Mutating a nanobody against a Sulfurivirga HI0074 family protein

The target, an HI0074 family nucleotidyltransferase substrate binding protein from Sulfurivirga: MTDYSKLARALIHLRAQYDNWRTLPESTPALIREAVQESVIHRFETAWDALWKGLKRYLQDEVGLAEVPNGPNPILRLANENQLLPSSIDEWLYYARLRVQTAHDYSEQKAQEALEAMARFIADAEKLFSVLTGTTPDAYSPTR

The starting nanobody (VHH): EVQLVESGGGLVQAGGSLRLSCVASGIIFSLVTMAWYRQPPGNERDWVATIGRRSTRYADSVKGRFTVSRDNAKNTLYLQMNSLEPEDTATYYCWDALSQIWGQGTLVTVSS

Predicted complex (target, then binder):
């Protein structure tokens, strides 16, 4: 039974921290700004991991596929073949690369690349959440 | 181009029933997540029900009273509304999750 509550919360928390980061005053101390930035990246990683796993379960349960691969890229390709993605497969594979980059040798340059794509990712992730659930993360309520 | 057209709204007495229809064009109807939303007068649009390929989900306020279904041969989404209450008064919209397209709405008024 697929429960999207973890994904919904992860997306809510990511958007909230991204909006906070985007609106930090110019006077914000550098150490505080760096901490908020790192929190956005961490929340992106959490949301990404929950998203592709939620998509995997959707392919199993709603589409009813007998064999579903284990890994984000093959899941995204399969979702694309099943017309589930709200934007191009190239955009989704790019988000997958950003996730790998943030987990590998972290650098300020890679963090800035992820932050520059963050608004686009959040919008796409929320649209995909709607495809999975028919509602927004804020309105999501699991059924028992 | 995706287009959604709702119909079946009207005036009904409390306790009554009504069936709404949403005819879709420009989508592969059997593969998409669709939903019903409603907007009570002066309020924001609220989620009502979702239909996926194999499952349905309902807002707590309508669970047990409303049923969402679809007819893939007619590209039509339905909302069967039973035991209607005055709080169900709203403009009802169908919505396609993938395209993010809304219909224009159909007004349901439930009188006491």
């Amino acid at each position: 039974m697929t429960d999207y509550s973890k994904l919904a919360r992860a997306l809510i928390h990511l958007r909230a921290q991204y909006d906070n980061w985007r609106t930090l005053p110019e006077s914000t101390p550098a150490l505080i700004r760096e901490a908020v930035q790192e929190s956005v990246i961490h929340r992106f990683e959490t949301a990404w991991d929950a998203l592709w796993k939620g998509l995997k379960r959707y392919l199993q349960d709603e589409v009813g596929l007998a064999e579903v691969p284990n890994g984000p890229n093959p899941i995204l390709r399969l979702a694309n073949e099943n017309q589930l993605l709200p934007s191009s497969i190239d955009e989704w594979l790019y988000y997958a690369r950003l996730r790998v980059q943030t987990a590998h040798d972290y650098s300020e340059q890679k963090a800035q690349e992820a932050l520059e794509a963050m608004a686009r990712f959040i919008a796409d992730a929320e649209k995909l959440f709607s495809v999975l659930t028919g509602t927004t993360p804020d309105a999501y309520s699991p059924t028992r | 181009e995706v287009q959604l057209v709702e119909s079946g709204g009207g005036l009904v007495q409390a306790g009554g029933s009504l069936r709404l229809s949403c005819v879709a064009s420009g989508i592969i109807f059997s593969l998409v997540t669709m939903a019903w939303y409603r907007q009570p007068p002066g309020n924001e649009r609220d989620w009502v029900a979702t239909i996926g390929r194999r499952s349905t989900r309902y807002a707590d306020s309508v669970k047990g009273r409303f049923t969402v279904s679809r007819d893939n041969a007619k590209n039509t989404l339905y909302l069967q509304m039973n035991s209607l209450e005055p709080e169900d008064t709203a403009t009802y919209y169908c919505w396609d999750a993938l395209s993010q397209i809304w219909g224009q709405g159909t007004l349901v008024t439930v009188s006491s």

Numbering is sequential along each chain, with no antibody scheme. All structures and binding outcomes here are computer predictions, not measurements.

The site combines helical target residues, including Y58, E62, V63 and S130 to T133, with loop residues such as Q83 to P86, G134 and T135. The binder's CDR2 starts out gripping E62, while its CDR1, CDR3 and framework lie along S130 to T135. Each mutant is built on the best design so far, the template, and compared with it.

1. The W95→S mutant, modelled with the target, is seemingly a much weaker binder. In CDR3, W95 rests against the target's S130 and G134. With serine, no reliable complex emerges. Swapping a broad ring for a small polar group probably leaves a gap over the exposed glycine.

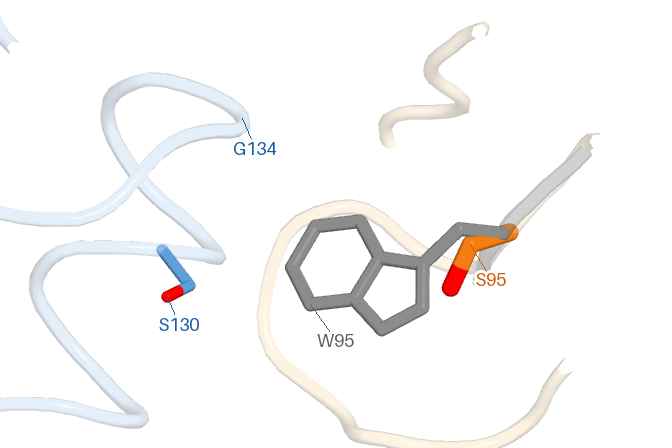
W95→S overlaid on the template's pose near target S130 and G134, with the old side chain gray, the new one orange and target residues blue. Dashes in these pictures mark polar contacts in a single prediction; the text counts only contacts that most of the models share.

2. W95→F: predicted binding improves over the template. Phenylalanine only grazes target G134 and gives up the packing on S130, so the contacts don't explain the gain. Perhaps a smaller ring fits more easily while still filling space that serine cannot. F95 joins the template.

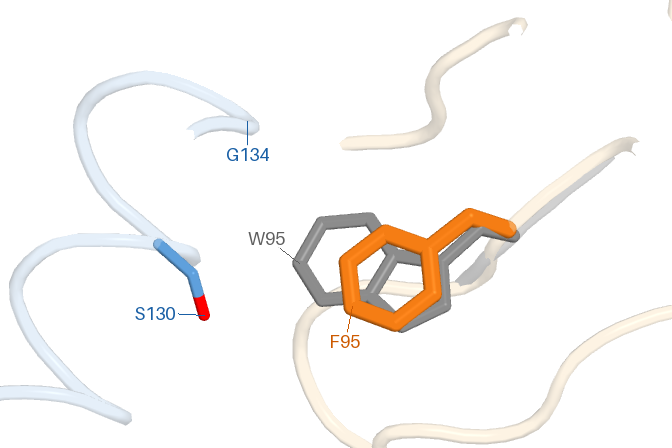
W95→F beside target S130 and G134.

3. The predicted outcome for A97→S is a wash. This CDR3 alanine packs against target S130 and V131. Serine stays against S130 and hydrogen bonds to its backbone, but leaves V131. Elsewhere, binder Y37 gains a hydrogen bond to target T135, and binder T33 loses its packing on V131. Polar gains seem to offset nonpolar losses, and A97 stays.

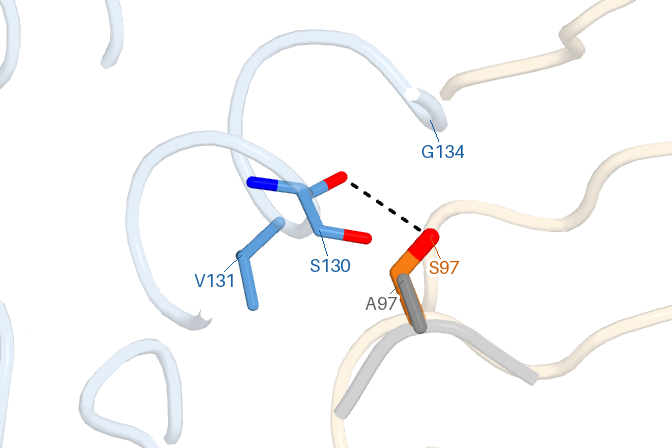
A97→S with target S130, V131 and G134.

4. The binder with T33→N should bind less tightly than the template. In CDR1, T33 hydrogen bonds to target Y58 and the V131 backbone, and also packs on V131. Asparagine bonds to the backbone of V131 and L132 but loses both Y58 and the packing. Threonine's combination of hydroxyl and methyl likely suits this partly greasy spot better than an amide.

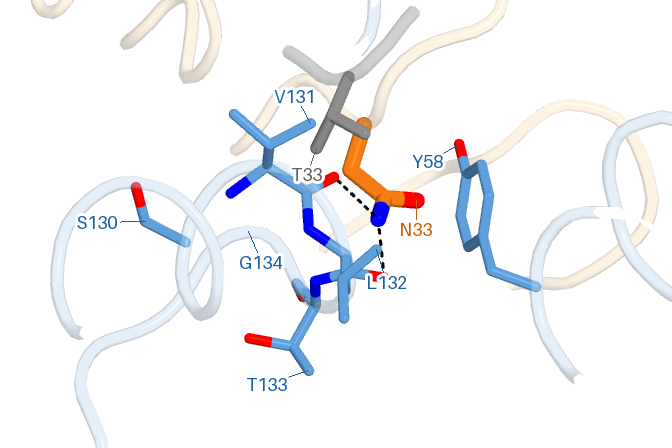
T33→N near target Y58, V131 and L132.

5. With S55→G, predicted affinity falls sharply. S55 in CDR2 hydrogen bonds to target E62 through both backbone and side chain, whereas the mutant has no trustworthy pose. Glycine removes a hydroxyl well suited to a carboxylate and may also loosen the loop.

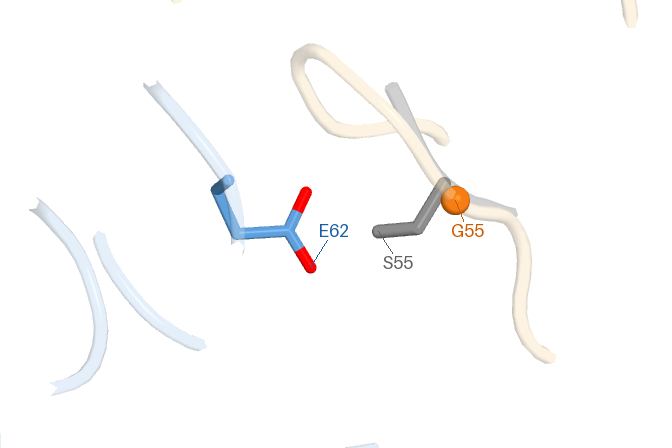
S55→G next to target E62.

6. The R54→Y mutant looks like a far weaker binder in the model. R54 in CDR2 lies against target E62 and bonds to it through its own backbone. The tyrosine mutant cannot be placed with confidence. A flexible, positive side chain plausibly suits the acidic D61 and E62 better than a stiff, neutral ring.

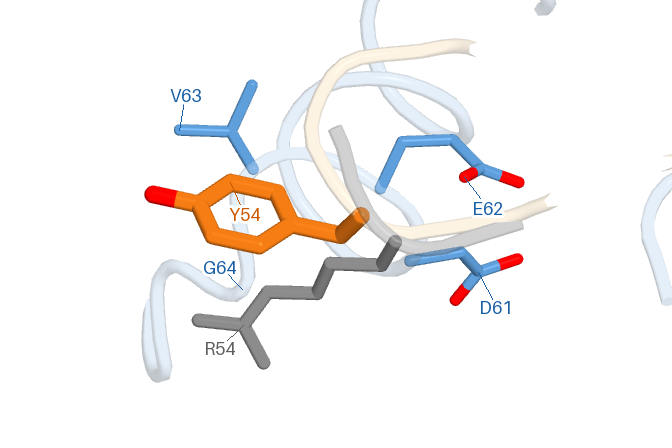
R54→Y beside target D61, E62, V63 and G64.

7. T33→N with G52→L: computed binding deteriorates badly. This time N33 keeps threonine's contacts with target Y58 and V131. In CDR2, G52 only brushes target E62, while leucine packs on E62 and Y58, and binder F29 picks up target Q83. The added contacts don't account for the loss. Since T33→N alone costs less, leucine probably adds harm, perhaps by crowding the carboxylate.

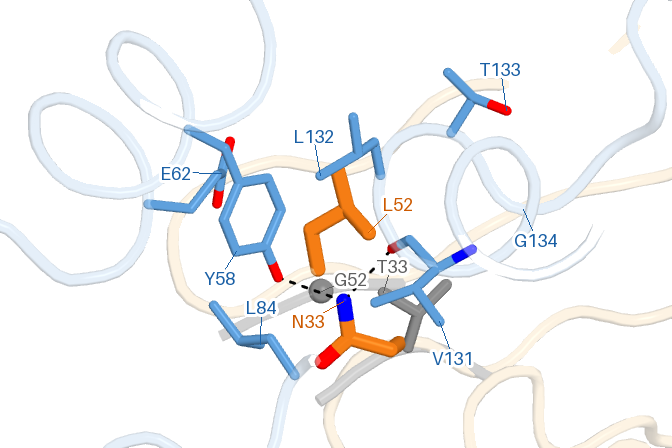
T33→N and G52→L among target Y58, E62, L84 and V131 to G134.

8. The modelled result of T50→L with L98→Q is a heavy loss. T50 in CDR2 hydrogen bonds to the target's T133 backbone and packs on T133 and G134. L98 in CDR3 covers the hydrophobic target residues L84, P86 and V131. No convincing complex forms. One mutation removes a hydroxyl and the other puts an amide on a greasy patch, so either could be responsible.

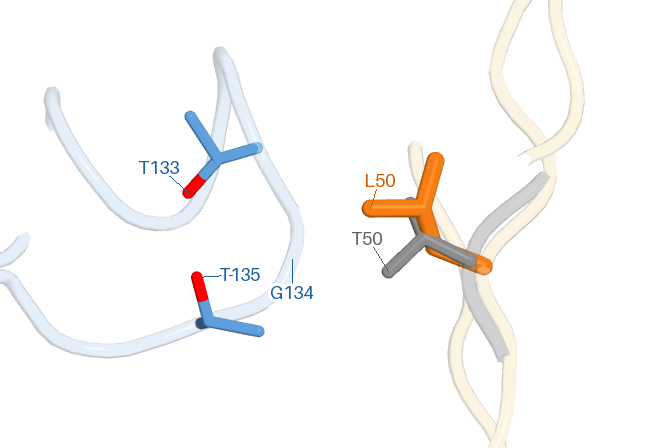
T50→L overlaid on the template's pose near target T133, G134 and T135.

9. The G52→T mutant should bind more avidly than the template. Where glycine hardly reaches target E62, threonine hydrogen bonds to it. Unlike leucine, it is compact and offers the carboxylate a donor, which likely explains the gain. T52 is carried forward.

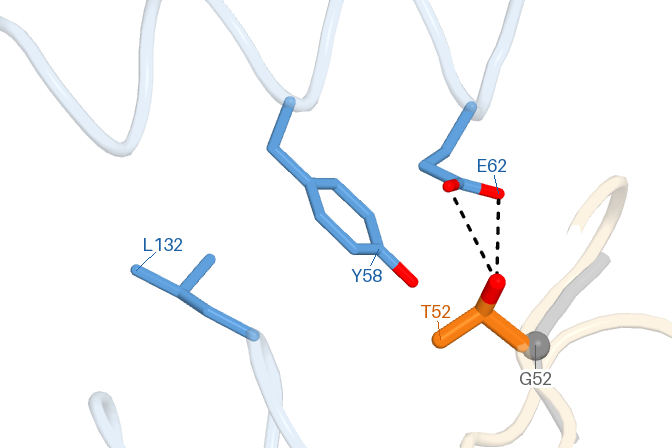
G52→T with target Y58, E62 and L132.

10. With T33→D and Q100→N, expected affinity drops steeply. T33 holds target Y58 and V131, and Q100 in CDR3 packs on target K127 and hydrogen bonds to S130. The mutant yields no dependable pose. Aspartate cannot donate to a backbone carbonyl, and asparagine may be too short to replace glutamine, but their effects can't be separated here.

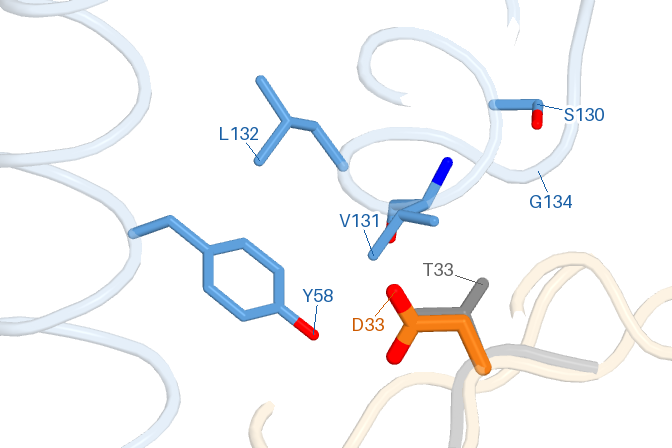
T33→D overlaid on the template's pose near target Y58, S130 and V131.

11. The R54→T mutant is, by prediction, a much poorer binder. Threonine still packs on target E62 and hydrogen bonds to it, and binder R53 gains a bond to the target's V63 backbone. The contacts therefore don't explain the drop. As with tyrosine, the missing positive charge is a reasonable suspect.

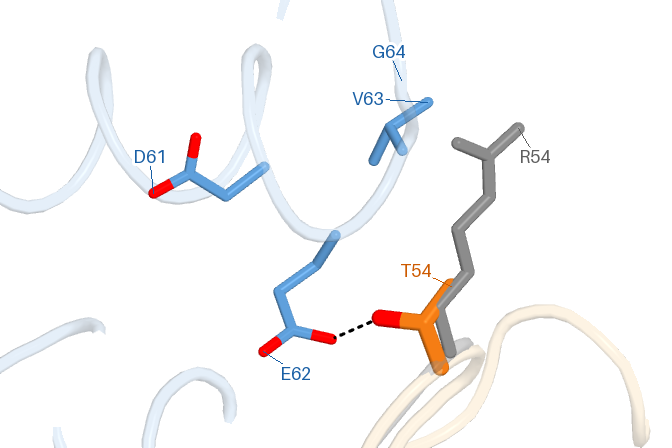
R54→T beside target D61, E62, V63 and G64.

12. R54→E with R57→V: predicted binding falls far below the template's. R54 sits on target E62, while R57, also in CDR2, packs on target T133 and bonds to its backbone. The model finds no credible arrangement for the mutant. Glutamate probably repels the acidic patch and valine cannot make R57's bond, though neither is tested alone.

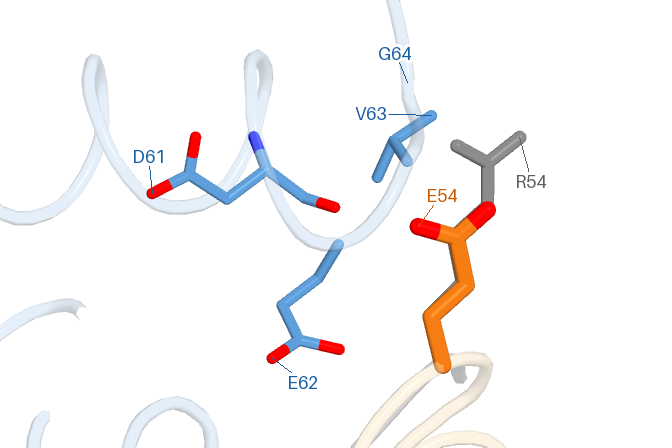
R54→E overlaid on the template's pose near target D61 to G64.

13. For L31→P with L98→T, the computed outcome is a large loss. L31 in CDR1 only skims target Q83, and proline has no lasting contact. L98 packs on target P86 and V131, whereas threonine merely brushes Q83 and V131. Lost hydrophobic cover could be the cause, as could proline reshaping CDR1.

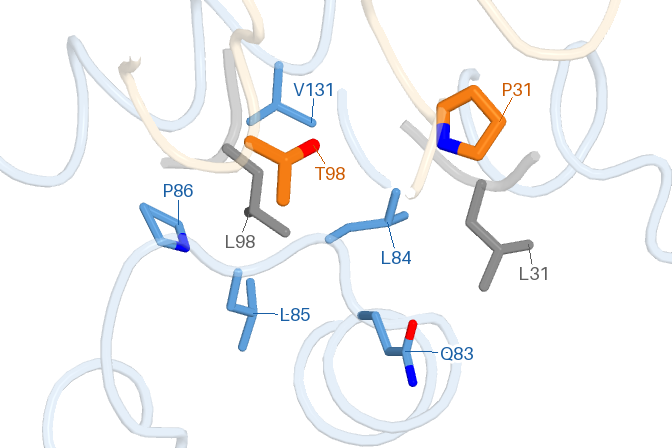
L31→P and L98→T near target Q83 to P86 and V131.

14. The binder with T50→H should bind far less well than the template. Threonine fits against target T133 and G134 and bonds to the T133 backbone, but histidine gives no reliable pose. The target's main chain comes close here, so the ring is probably too large, as leucine may have been.

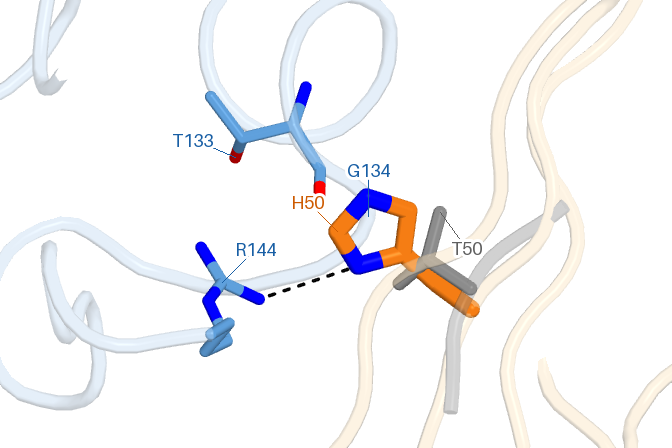
T50→H with target T133, G134 and R144.

15. With F95→Y and L98→Y, modelled affinity falls a long way. Y95 trades a light touch on target G134 for a hydrogen bond to S130, and Y98 packs on L84 instead of P86 and V131. Binder R57 gains a bond to target T135, but T50 loses its packing on G134, A97 its packing on V131, and Q100 its bond to S130. Together, the tyrosines seem to push their neighbours out of place.

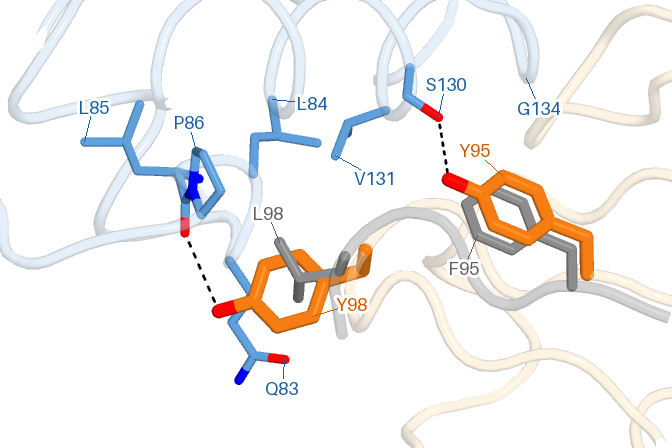
F95→Y and L98→Y near target L84, P86, S130, V131 and G134.

16. The mutant with T50→S and S99→N is seemingly a much stronger binder. S50 keeps the bond to the target's T133 backbone and the packing on G134, but no longer packs on T133. Position 99 in CDR3 makes no stable contact before or after. Binder A35 now packs on target G134, and T52 on Y58 and T133, while R57 loses its bond to T133. Dropping a methyl may let the surfaces settle closer, though an indirect effect of N99 is also possible. Both mutations enter the template.

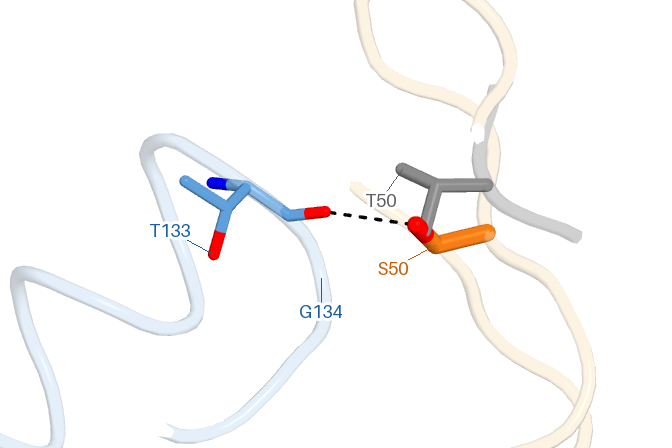
T50→S beside target T133 and G134.

17. T33→N with T52→K: predicted binding worsens greatly. T33 packs on target V131 and bonds to its backbone, and T52 sits against Y58 and T133 while bonding to E62. The mutant has no well-defined pose. Lysine could pair with E62 in principle but may be too long for this space, and N33 was already unfavourable alone, so blame is uncertain.

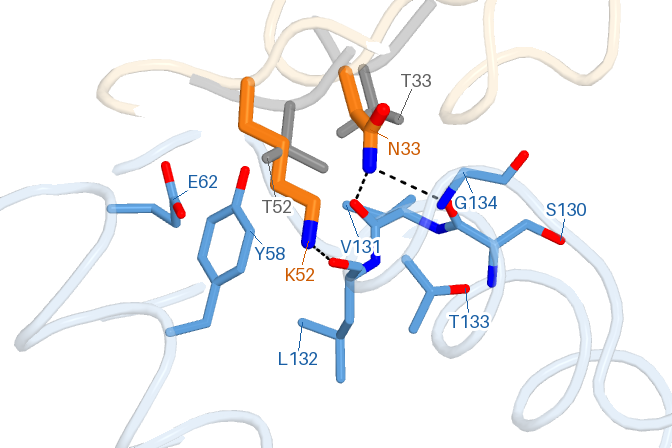
T33→N and T52→K among target Y58, E62 and S130 to G134.

The best design is mutant 16, which carries T50→S, G52→T, W95→F and S99→N and is predicted to bind far better than the starting nanobody.

Its sequence: EVQLVESGGGLVQAGGSLRLSCVASGIIFSLVTMAWYRQPPGNERDWVASITRRSTRYADSVKGRFTVSRDNAKNTLYLQMNSLEPEDTATYYCFDALNQIWGQGTLVTVSS

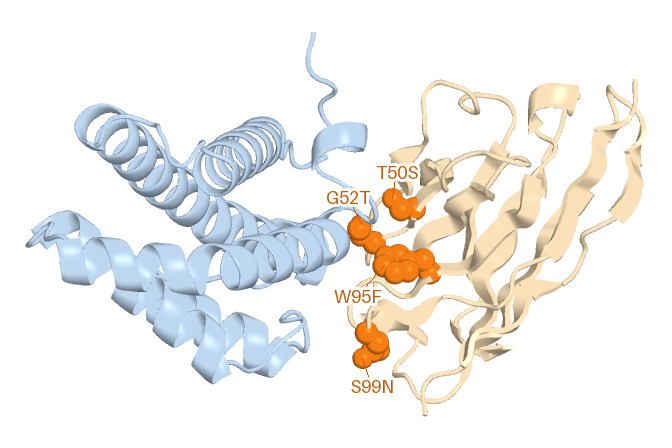
The final complex, with the target pale blue, the binder pale orange and the side chains that differ from the start as orange spheres.

The predictions favor a binder that surrounds target E62 with hydrogen bond donors: small hydroxyl side chains at binder positions 52 and 55, plus the backbone of R53 and R54, with arginine retained at 54. Along target V131 to T135, they favor a close fit, with threonine at 33, a small hydroxyl residue at 50, and framework Y37 and W47 bonding to the G134 backbone. In CDR3, phenylalanine does best of the residues tried at 95, and alanine and serine do about equally well at 97. L98 covers target L84 and V131, and Q100 reaches K127 and S130, although both are only ever changed alongside another mutation.

The models argue against bulk at 50 and probably 52, losing the charge at 54, glycine at 55, serine at 95 and asparagine at 33. Extra contacts alone are a poor guide, since several mutants gain them and are still predicted to bind worse.